Fitting a minibinder to a helical Pseudomonas protein

A helical surface that mixes leucines and aromatic rings with threonines and charged groups poses a chemical problem: a binder has to cover the greasy patches without stranding the polar ones. Here that surface belongs to a DUF3077 domain-containing protein from the Pseudomonas aeruginosa group, and the binder is a 91-residue helical minibinder. Structures and outcomes are all computed, so any statement about binding is a prediction from a modelled interface.

Target sequence: MNMLCISLCNPDLITDPQELREALERANQQIIQLGSQLDSLTRGTHGLTTELAVMCEAHLAGDAGLVAQKVFEFANHYRQHCRPGVKH

Starting binder: SVEEILDEKKNEKLDRKAEILARHEKKLEEEDPDSIHAKAIAALIRAAKRIFEEIRSKPFSELVEEEEGPPFSLSFSEEDERLFEKVEEEA

Predicted complex (target, then binder):
């Protein structure tokens, strides 16, 4: 299932008050889920950016060991999503 | 619409992060351009920019949430893989 599935309804087609209430509740839940997905994406891309910035600062400070560790971990992490033959 | 607002927010965040990475990349080029460590980090920055562009190219509704990390995998060029190997060997 698409975790971020947005359904639009036409309120002019809903005349039953209970159906309107239920449609509004579904719309509210979709908005909450969209916000949660944006927050997750923000944290993931922030973490990625921060990790690379740390590598840059470590290099400029002369910490070659930390650079080597971070480079290895980063590259290995992304390659591993492809290694088992699983498409992503 | 809500989708358009969220998509604009997504792209703004990606642009800011790409700008941060571009500044770090430039500093590495200016201070130590021949270092294999600097070159390896630059290759990873290019990879991150590819991830950001892939996220930008998709409407927000098509993205798959990945709890453990980014939902994308990368193939690295043979040149970049050799850089990573050299950095690892020197550790």
């Amino acid at each position: 299932m698409n975790m971020l599935c947005i359904s639009l309804c036409n309120p002019d087609l809903i005349t039953d008050p209970q159906e309107l209430r239920e449609a509004l509740e579904r719309a509210n839940q979709q908005i909450i889920q969209l916000g949660s997905q944006l927050d997750s994406l923000t944290r993931g891309t922030h973490g990625l950016t921060t990790e690379l910035a740390v590598m840059c600062e470590a290099h400029l400070a002369g910490d070659a060991g930390l650079v080597a560790q971070k480079v290895f971990e980063f590259a290995n992490h992304y390659r591993q999503h492809c290694r088992p033959g699983v498409k992503h | 619409s809500v989708e358009e607002i969220l998509d604009e927010k997504k792209n703004e965040k990606l642009d800011r992060k790409a700008e941060i990475l571009a500044r770090h990349e430039k500093k590495l080029e200016e201070e130590d351009p021949d270092s294999i460590h600097a070159k390896a980090i630059a290759a990873l920055i290019r990879a991150a920019k590819r991830i950001f562009e892939e996220i930008r190219s998709k409407p927000f509704s098509e993205l798959v949430e990945e709890e453990e990390g980014p939902p994308f995998s990368l193939s690295f060029s043979e040149e970049d893989e050799r850089l990573f190997e050299k950095v690892e060997e020197e550790a």

Each round applies several edits to the template, the best binder so far, and is compared with it. Edits always refer to binder positions.

Round 1 makes K13Y, H24S, I51A and E88L, and the modelled interface deteriorates sharply. In helix 1, the small S24 gives up target A53 and hydrogen-bonds to target H59, while A51 in helix 2 no longer reaches target Y78. The binder shifts, and its K17 leaves target T45, H46 and T49. The edits are dropped.

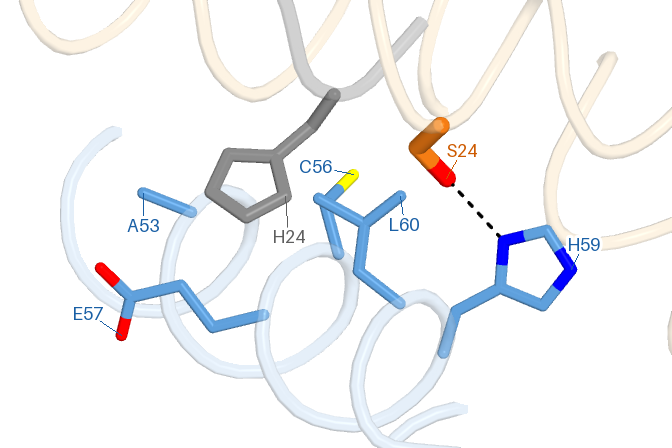
H24S near target A53, C56 and H59, with the old side chain gray, the new one orange and target residues blue. Only one of the repeated predictions is pictured each time, with dashes for its possible hydrogen bonds; a bond that most other predictions lack is treated as absent in the text.

Round 2 brings H37D, F52Y and F60L, and the design is more likely to bind, by the model. In helix 2, the new hydroxyl lets Y52 hydrogen-bond to target T49 and the backbone of T45 and T49, which plausibly suits this partly polar patch. Loop residue L60 keeps target L34, Q37 and L38, and binder V2 and E3 settle against the target nearby. D37 lets go of target A64. No edit can be credited alone, and all three enter the template.

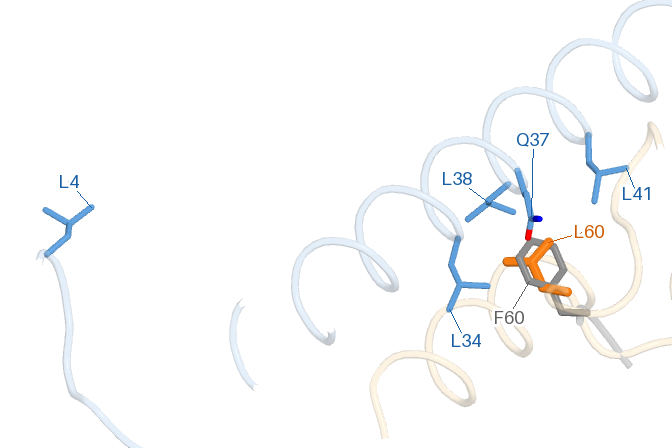
F60L beside target L34, Q37 and L38.

With L6M, L14Y, K17R and D32M, round 3 scores below the template. Y14 adds hydrogen bonds to target L41 and T45, but R17 loses the lysine's nonpolar contact with target T45, H46 and T49. M32 cannot keep the aspartate's hydrogen bond to target H59. The losses apparently outweigh the gains, so the template stays.

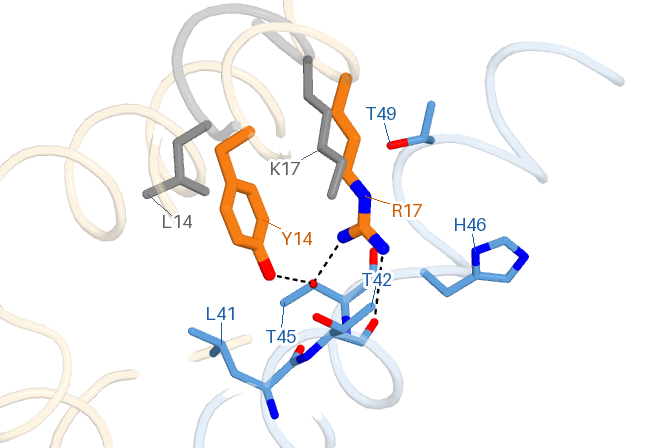
K17R and L14Y around target L41, T45, H46 and T49.

For round 4, I41F, L60I, L74I and V87W, the predicted effect is strongly negative. In helix 2, F41 extends to target V71, but binder L44 and I45 lose contact with target M55 and L52 respectively, as though the ring props the helix away. Loop residue I74 also loses a backbone hydrogen bond to target Y78. Nothing is kept.

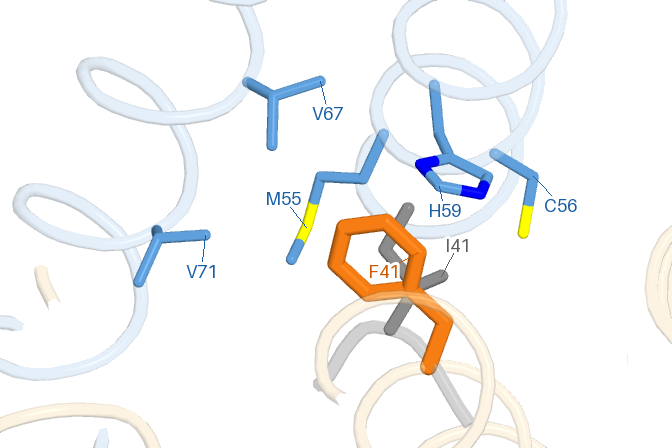
I41F among target M55, C56, H59, V67 and V71.

Round 5 combines K10P, H24S, L60Q and P70A and scores far below the template, which stays. Proline tends to disrupt a helix, and polar Q60 abandons target L34, Q37 and L38. S24 again hydrogen-bonds to target H59 in a shifted pose, and the start of helix 1 comes off target I31 and L34.

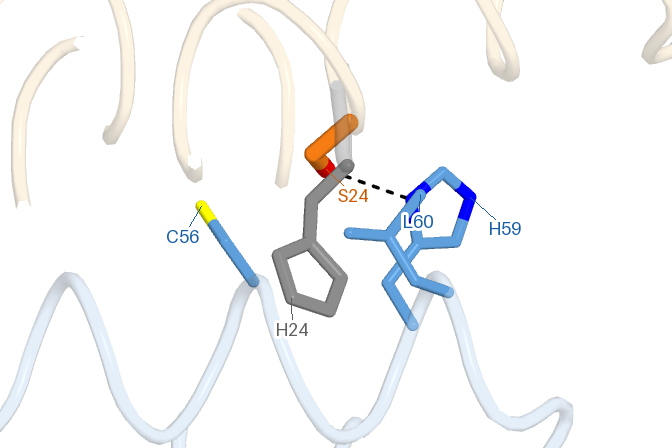
H24S near target C56, H59 and L60, with the old binder laid onto the new pose.

D37W, I55Q and L60F, in round 6, are computed to be unfavorable. W37 spreads over target V67, A68, V71 and F72, but polar Q55 only grazes target L41, a more natural partner for isoleucine. With phenylalanine back at 60, binder V2 and E3 lose their contacts. The set is discarded.

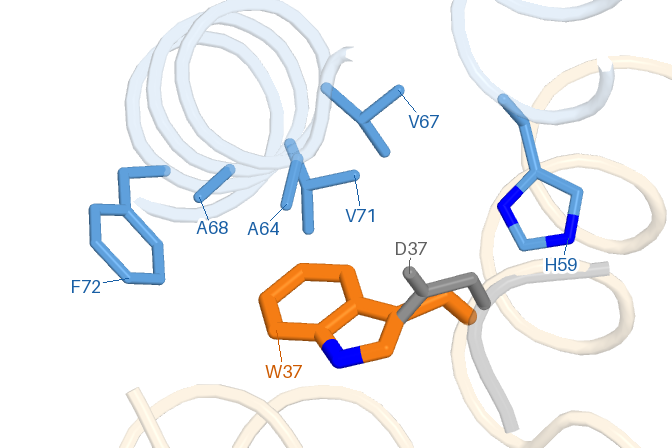
D37W against target V67, A68, V71 and F72.

Round 7 tries L14I, K17R, A48S and A91R, and the prediction is essentially unchanged, as is the template. This time R17 preserves the lysine's contacts, so arginine can fit there. I14 rests more fully on target T45, S48 still meets target L48, and R91 only brushes the surface.

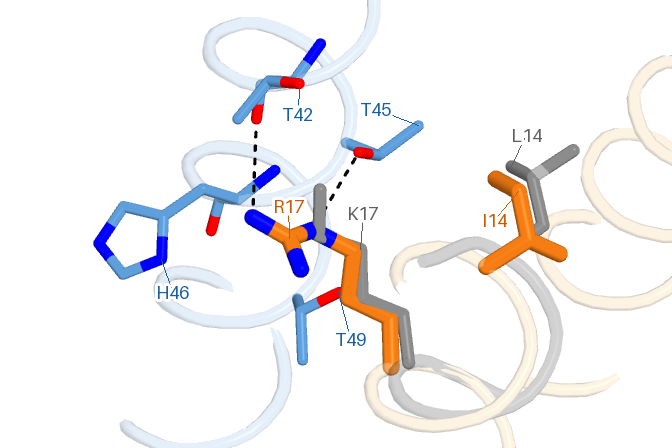
K17R and L14I beside target T42, T45, H46 and T49.

In round 8, E31W, D32Q and L60S score level with the template and are not kept. W31, at the end of helix 1, gains backbone hydrogen bonding with target H59 as Q32 loses its own bond to that residue. Little S60 retains only target L38. Gains and losses may cancel.

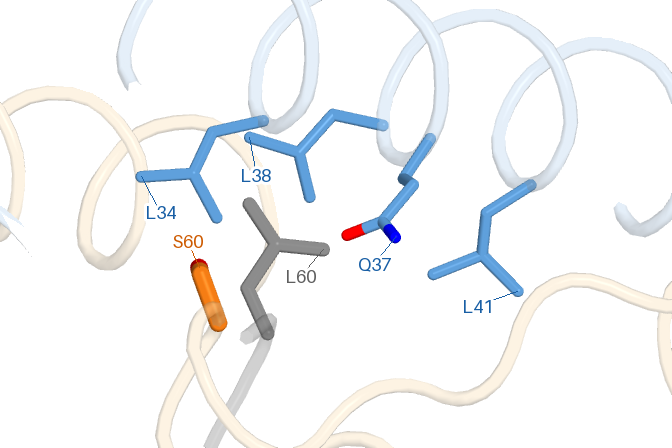
L60S near target L34, Q37 and L38.

Round 9 introduces L60F, V64I and L74F, all in loops, and the binder is less likely to bind, by the model. I64 leans on target Q37, but F74 loses the backbone hydrogen bond to target Y78. Binder V2 and E3 again detach, hinting that a ring at 60 hinders the start of helix 1. The template stands.

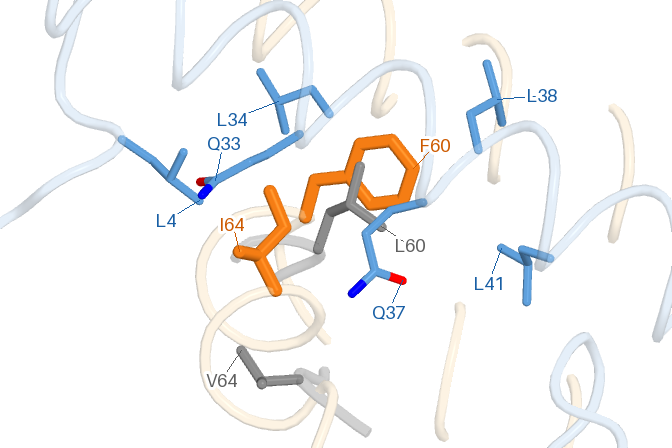
L60F and V64I beside target L34, Q37 and L38.

Round 10's L44I, V64S and E65K have a neutral predicted effect. The branched I44 holds target L52 and F74 but not M55 or V71, and K65 loses a hydrogen bond to target S40. A new salt bridge from binder E81 to target R83 may compensate. The edits are left behind.

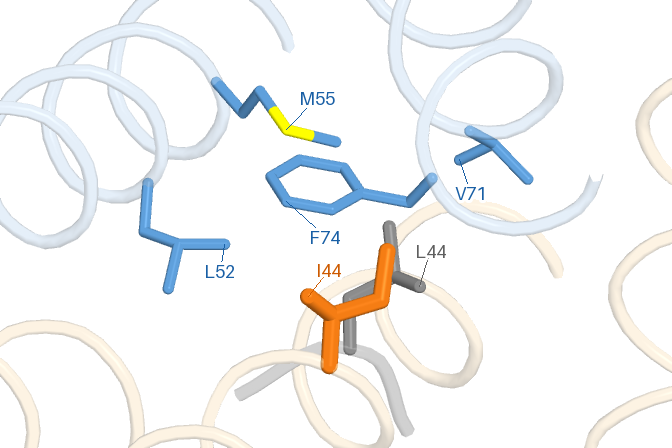
L44I among target L52, M55, V71 and F74.

Under K17M, H24S and L60F in round 11, the modelled interface deteriorates greatly, and the template is retained. Methionine lacks the lysine's amine, so the hydrogen bonds to target T42 and T45 vanish. F60 holds only target L38. Once more S24 bonds to target H59 and the pose shifts, which suggests that the histidine helps keep helix 1 in register.

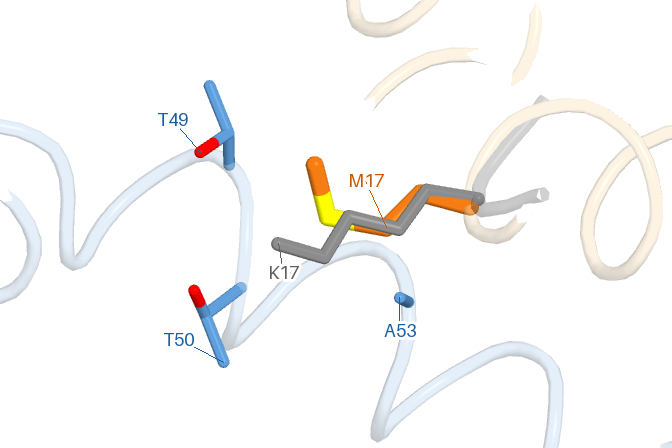
K17M near target T49, T50 and A53, with the old binder laid onto the new pose.

Round 12 makes K27R, L28K, L63K and E88S, which are computed to be highly unfavorable and go no further. The model cannot place this binder reliably, so its contacts are unknown. In the template, L28 lies against target C56, H59 and L60, a largely nonpolar patch where a charged lysine would probably be costly.

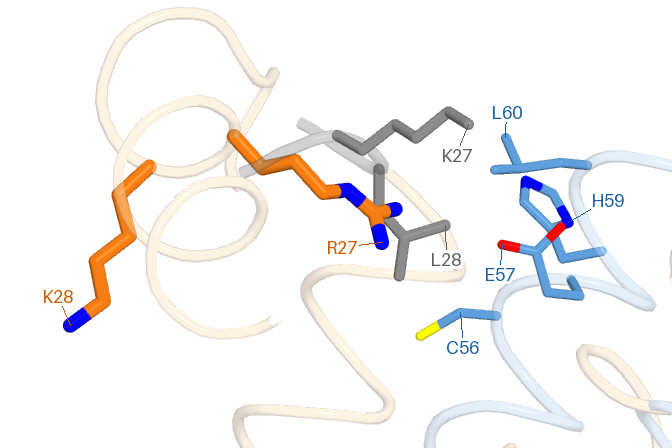
L28K and K27R near target C56, H59 and L60, with the variant laid onto the earlier design's pose.

K13L, K27L and E31V, all in helix 1, leave round 13 scoring about the same as the template, which stays. L13 adds target L41, while L27 and V31 touch target L60 just as the charged originals did. Binder K17 swaps its hydrogen bonds over to target H46. Extra grease at these positions brings no evident gain.

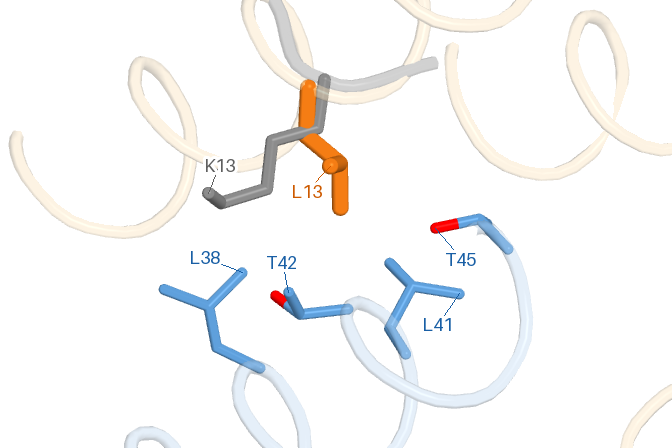
K13L beside target L41 and T42.

Round 14 applies A22S, P70V, P71R and F84L, and the modelled interface improves. Neither proline in helix 3 had a lasting contact. Now V70 covers target G44, and R71 forms a salt bridge with target E51, lies along F74 and H77, and hydrogen-bonds to H77 through its backbone. L84 keeps the ring's partners, and S22 stays clear of the target. Engaging helix 3 is the likely gain, and all four edits join the template.

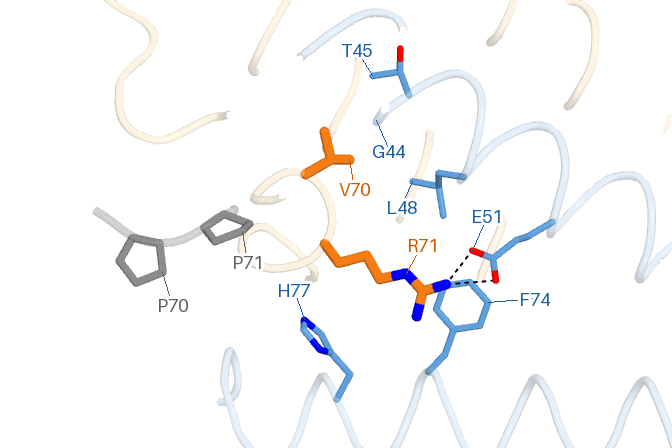
P71R and P70V near target G44, E51, F74 and H77, with the old binder laid onto the new pose.

In round 15, I41S, Y52R, L74V and F76I have a large negative predicted effect, and no trustworthy pose emerges. Serine could hardly fill the space I41 occupies among target M55, C56, H59 and V67, and arginine would bring charge next to target L48. Either might be responsible. The template is unchanged.

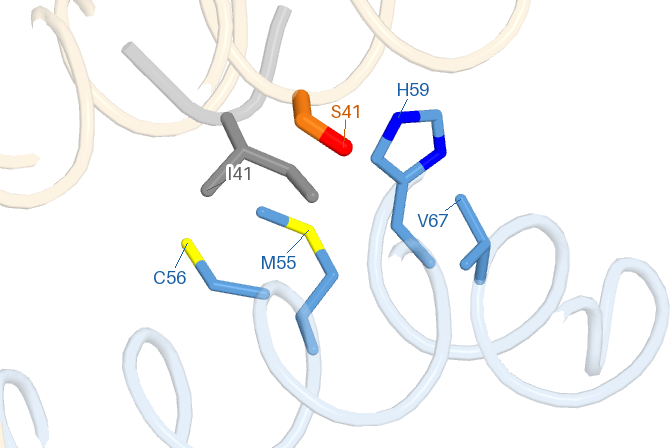
I41S among target M55, C56, H59 and V67.

Round 16, with S35E, F76I and E88Y, scores well below the template by a wide margin and is set aside. In helix 4, Y88 still touches target F72 but forfeits the salt bridge to target R79, which binder E85 takes over. I76 keeps target Y78, and binder V70 leaves target G44. These modest changes do not explain so large a drop.

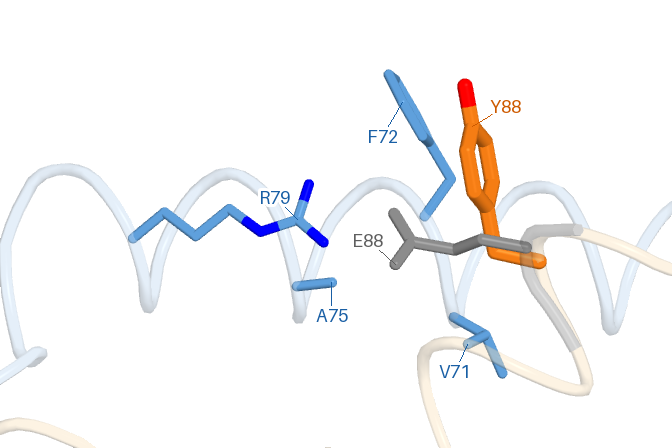
E88Y beside target F72 and R79.

A40G, L60I and R71Y make round 17 about as likely to bind as the template, by the model. Y71 replaces the salt bridge to target E51 with a hydrogen bond and adds target L48, so a charge seems optional here. I60 loses target L34, and G40 touches nothing steadily. The edits are not adopted.

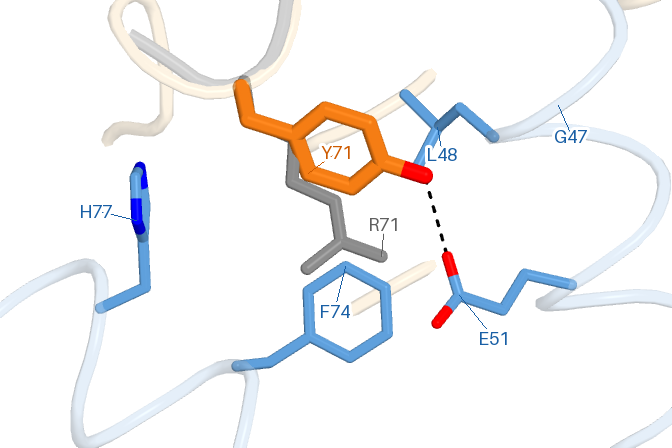
R71Y among target L48, E51, F74 and H77.

Round 18 makes Y52F, V64A and R71L, with no clear predicted effect, so the template stays. F52 loses the tyrosine's hydrogen bonds. L71 gives up target E51 but lies against L48, F74 and H77 and keeps the backbone bond. Neither the hydroxyl nor the salt bridge appears essential.

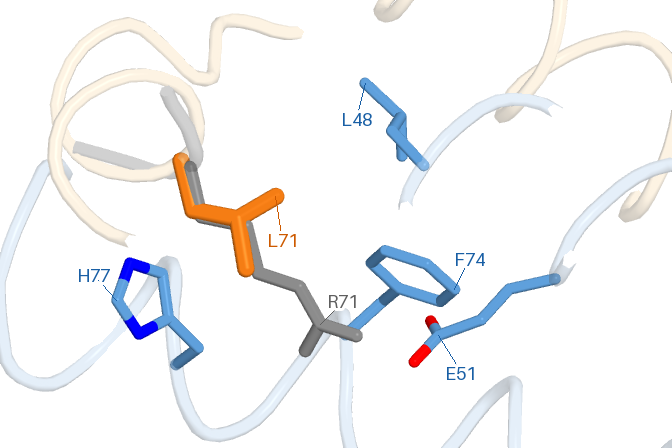
R71L among target L48, E51, F74 and H77.

The best design is the one from round 14, carrying A22S, H37D, F52Y, F60L, P70V, P71R and F84L. It scores far above the starting binder, and its interface is predicted with confidence.

Final binder: SVEEILDEKKNEKLDRKAEILSRHEKKLEEEDPDSIDAKAIAALIRAAKRIYEEIRSKPLSELVEEEEGVRFSLSFSEEDERLLEKVEEEA

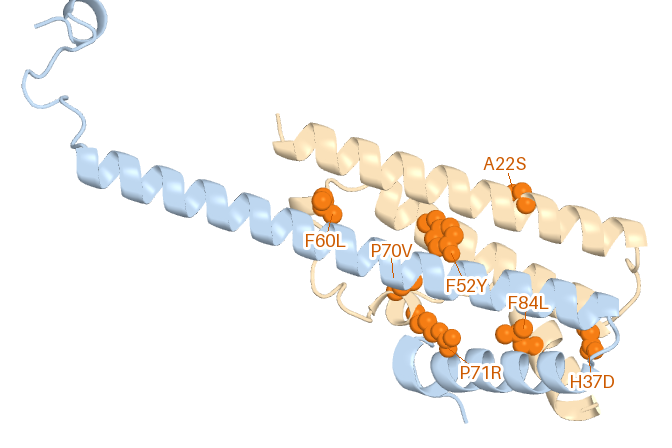
The whole final complex, with the target pale blue, the binder pale orange and side chains that differ from the start as orange spheres.

Since edits always come in groups, advice on single positions is inference. The predictions favor a nonpolar core of binder L21, L28, I41 and L44 over target L52, M55, C56 and V67, with H24 beside it and a long, basic side chain at 17 near the target's threonines. They favor an aromatic ring at 52, leucine over phenylalanine at 60, and L74 and F76 against target Y78. In helix 3 they favor replacing the prolines, with valine at 70 and a sizeable residue at 71, whether arginine, tyrosine or leucine, to cover target F74 and H77. Glutamate at 88, near target F72 and R79, is best retained.

The changes to avoid are those that accompany large predicted losses: serine at 24, charge at 28 or 52, a much larger or smaller residue at 41, isoleucine at 76, removal of the acid at 88, and proline within helix 1.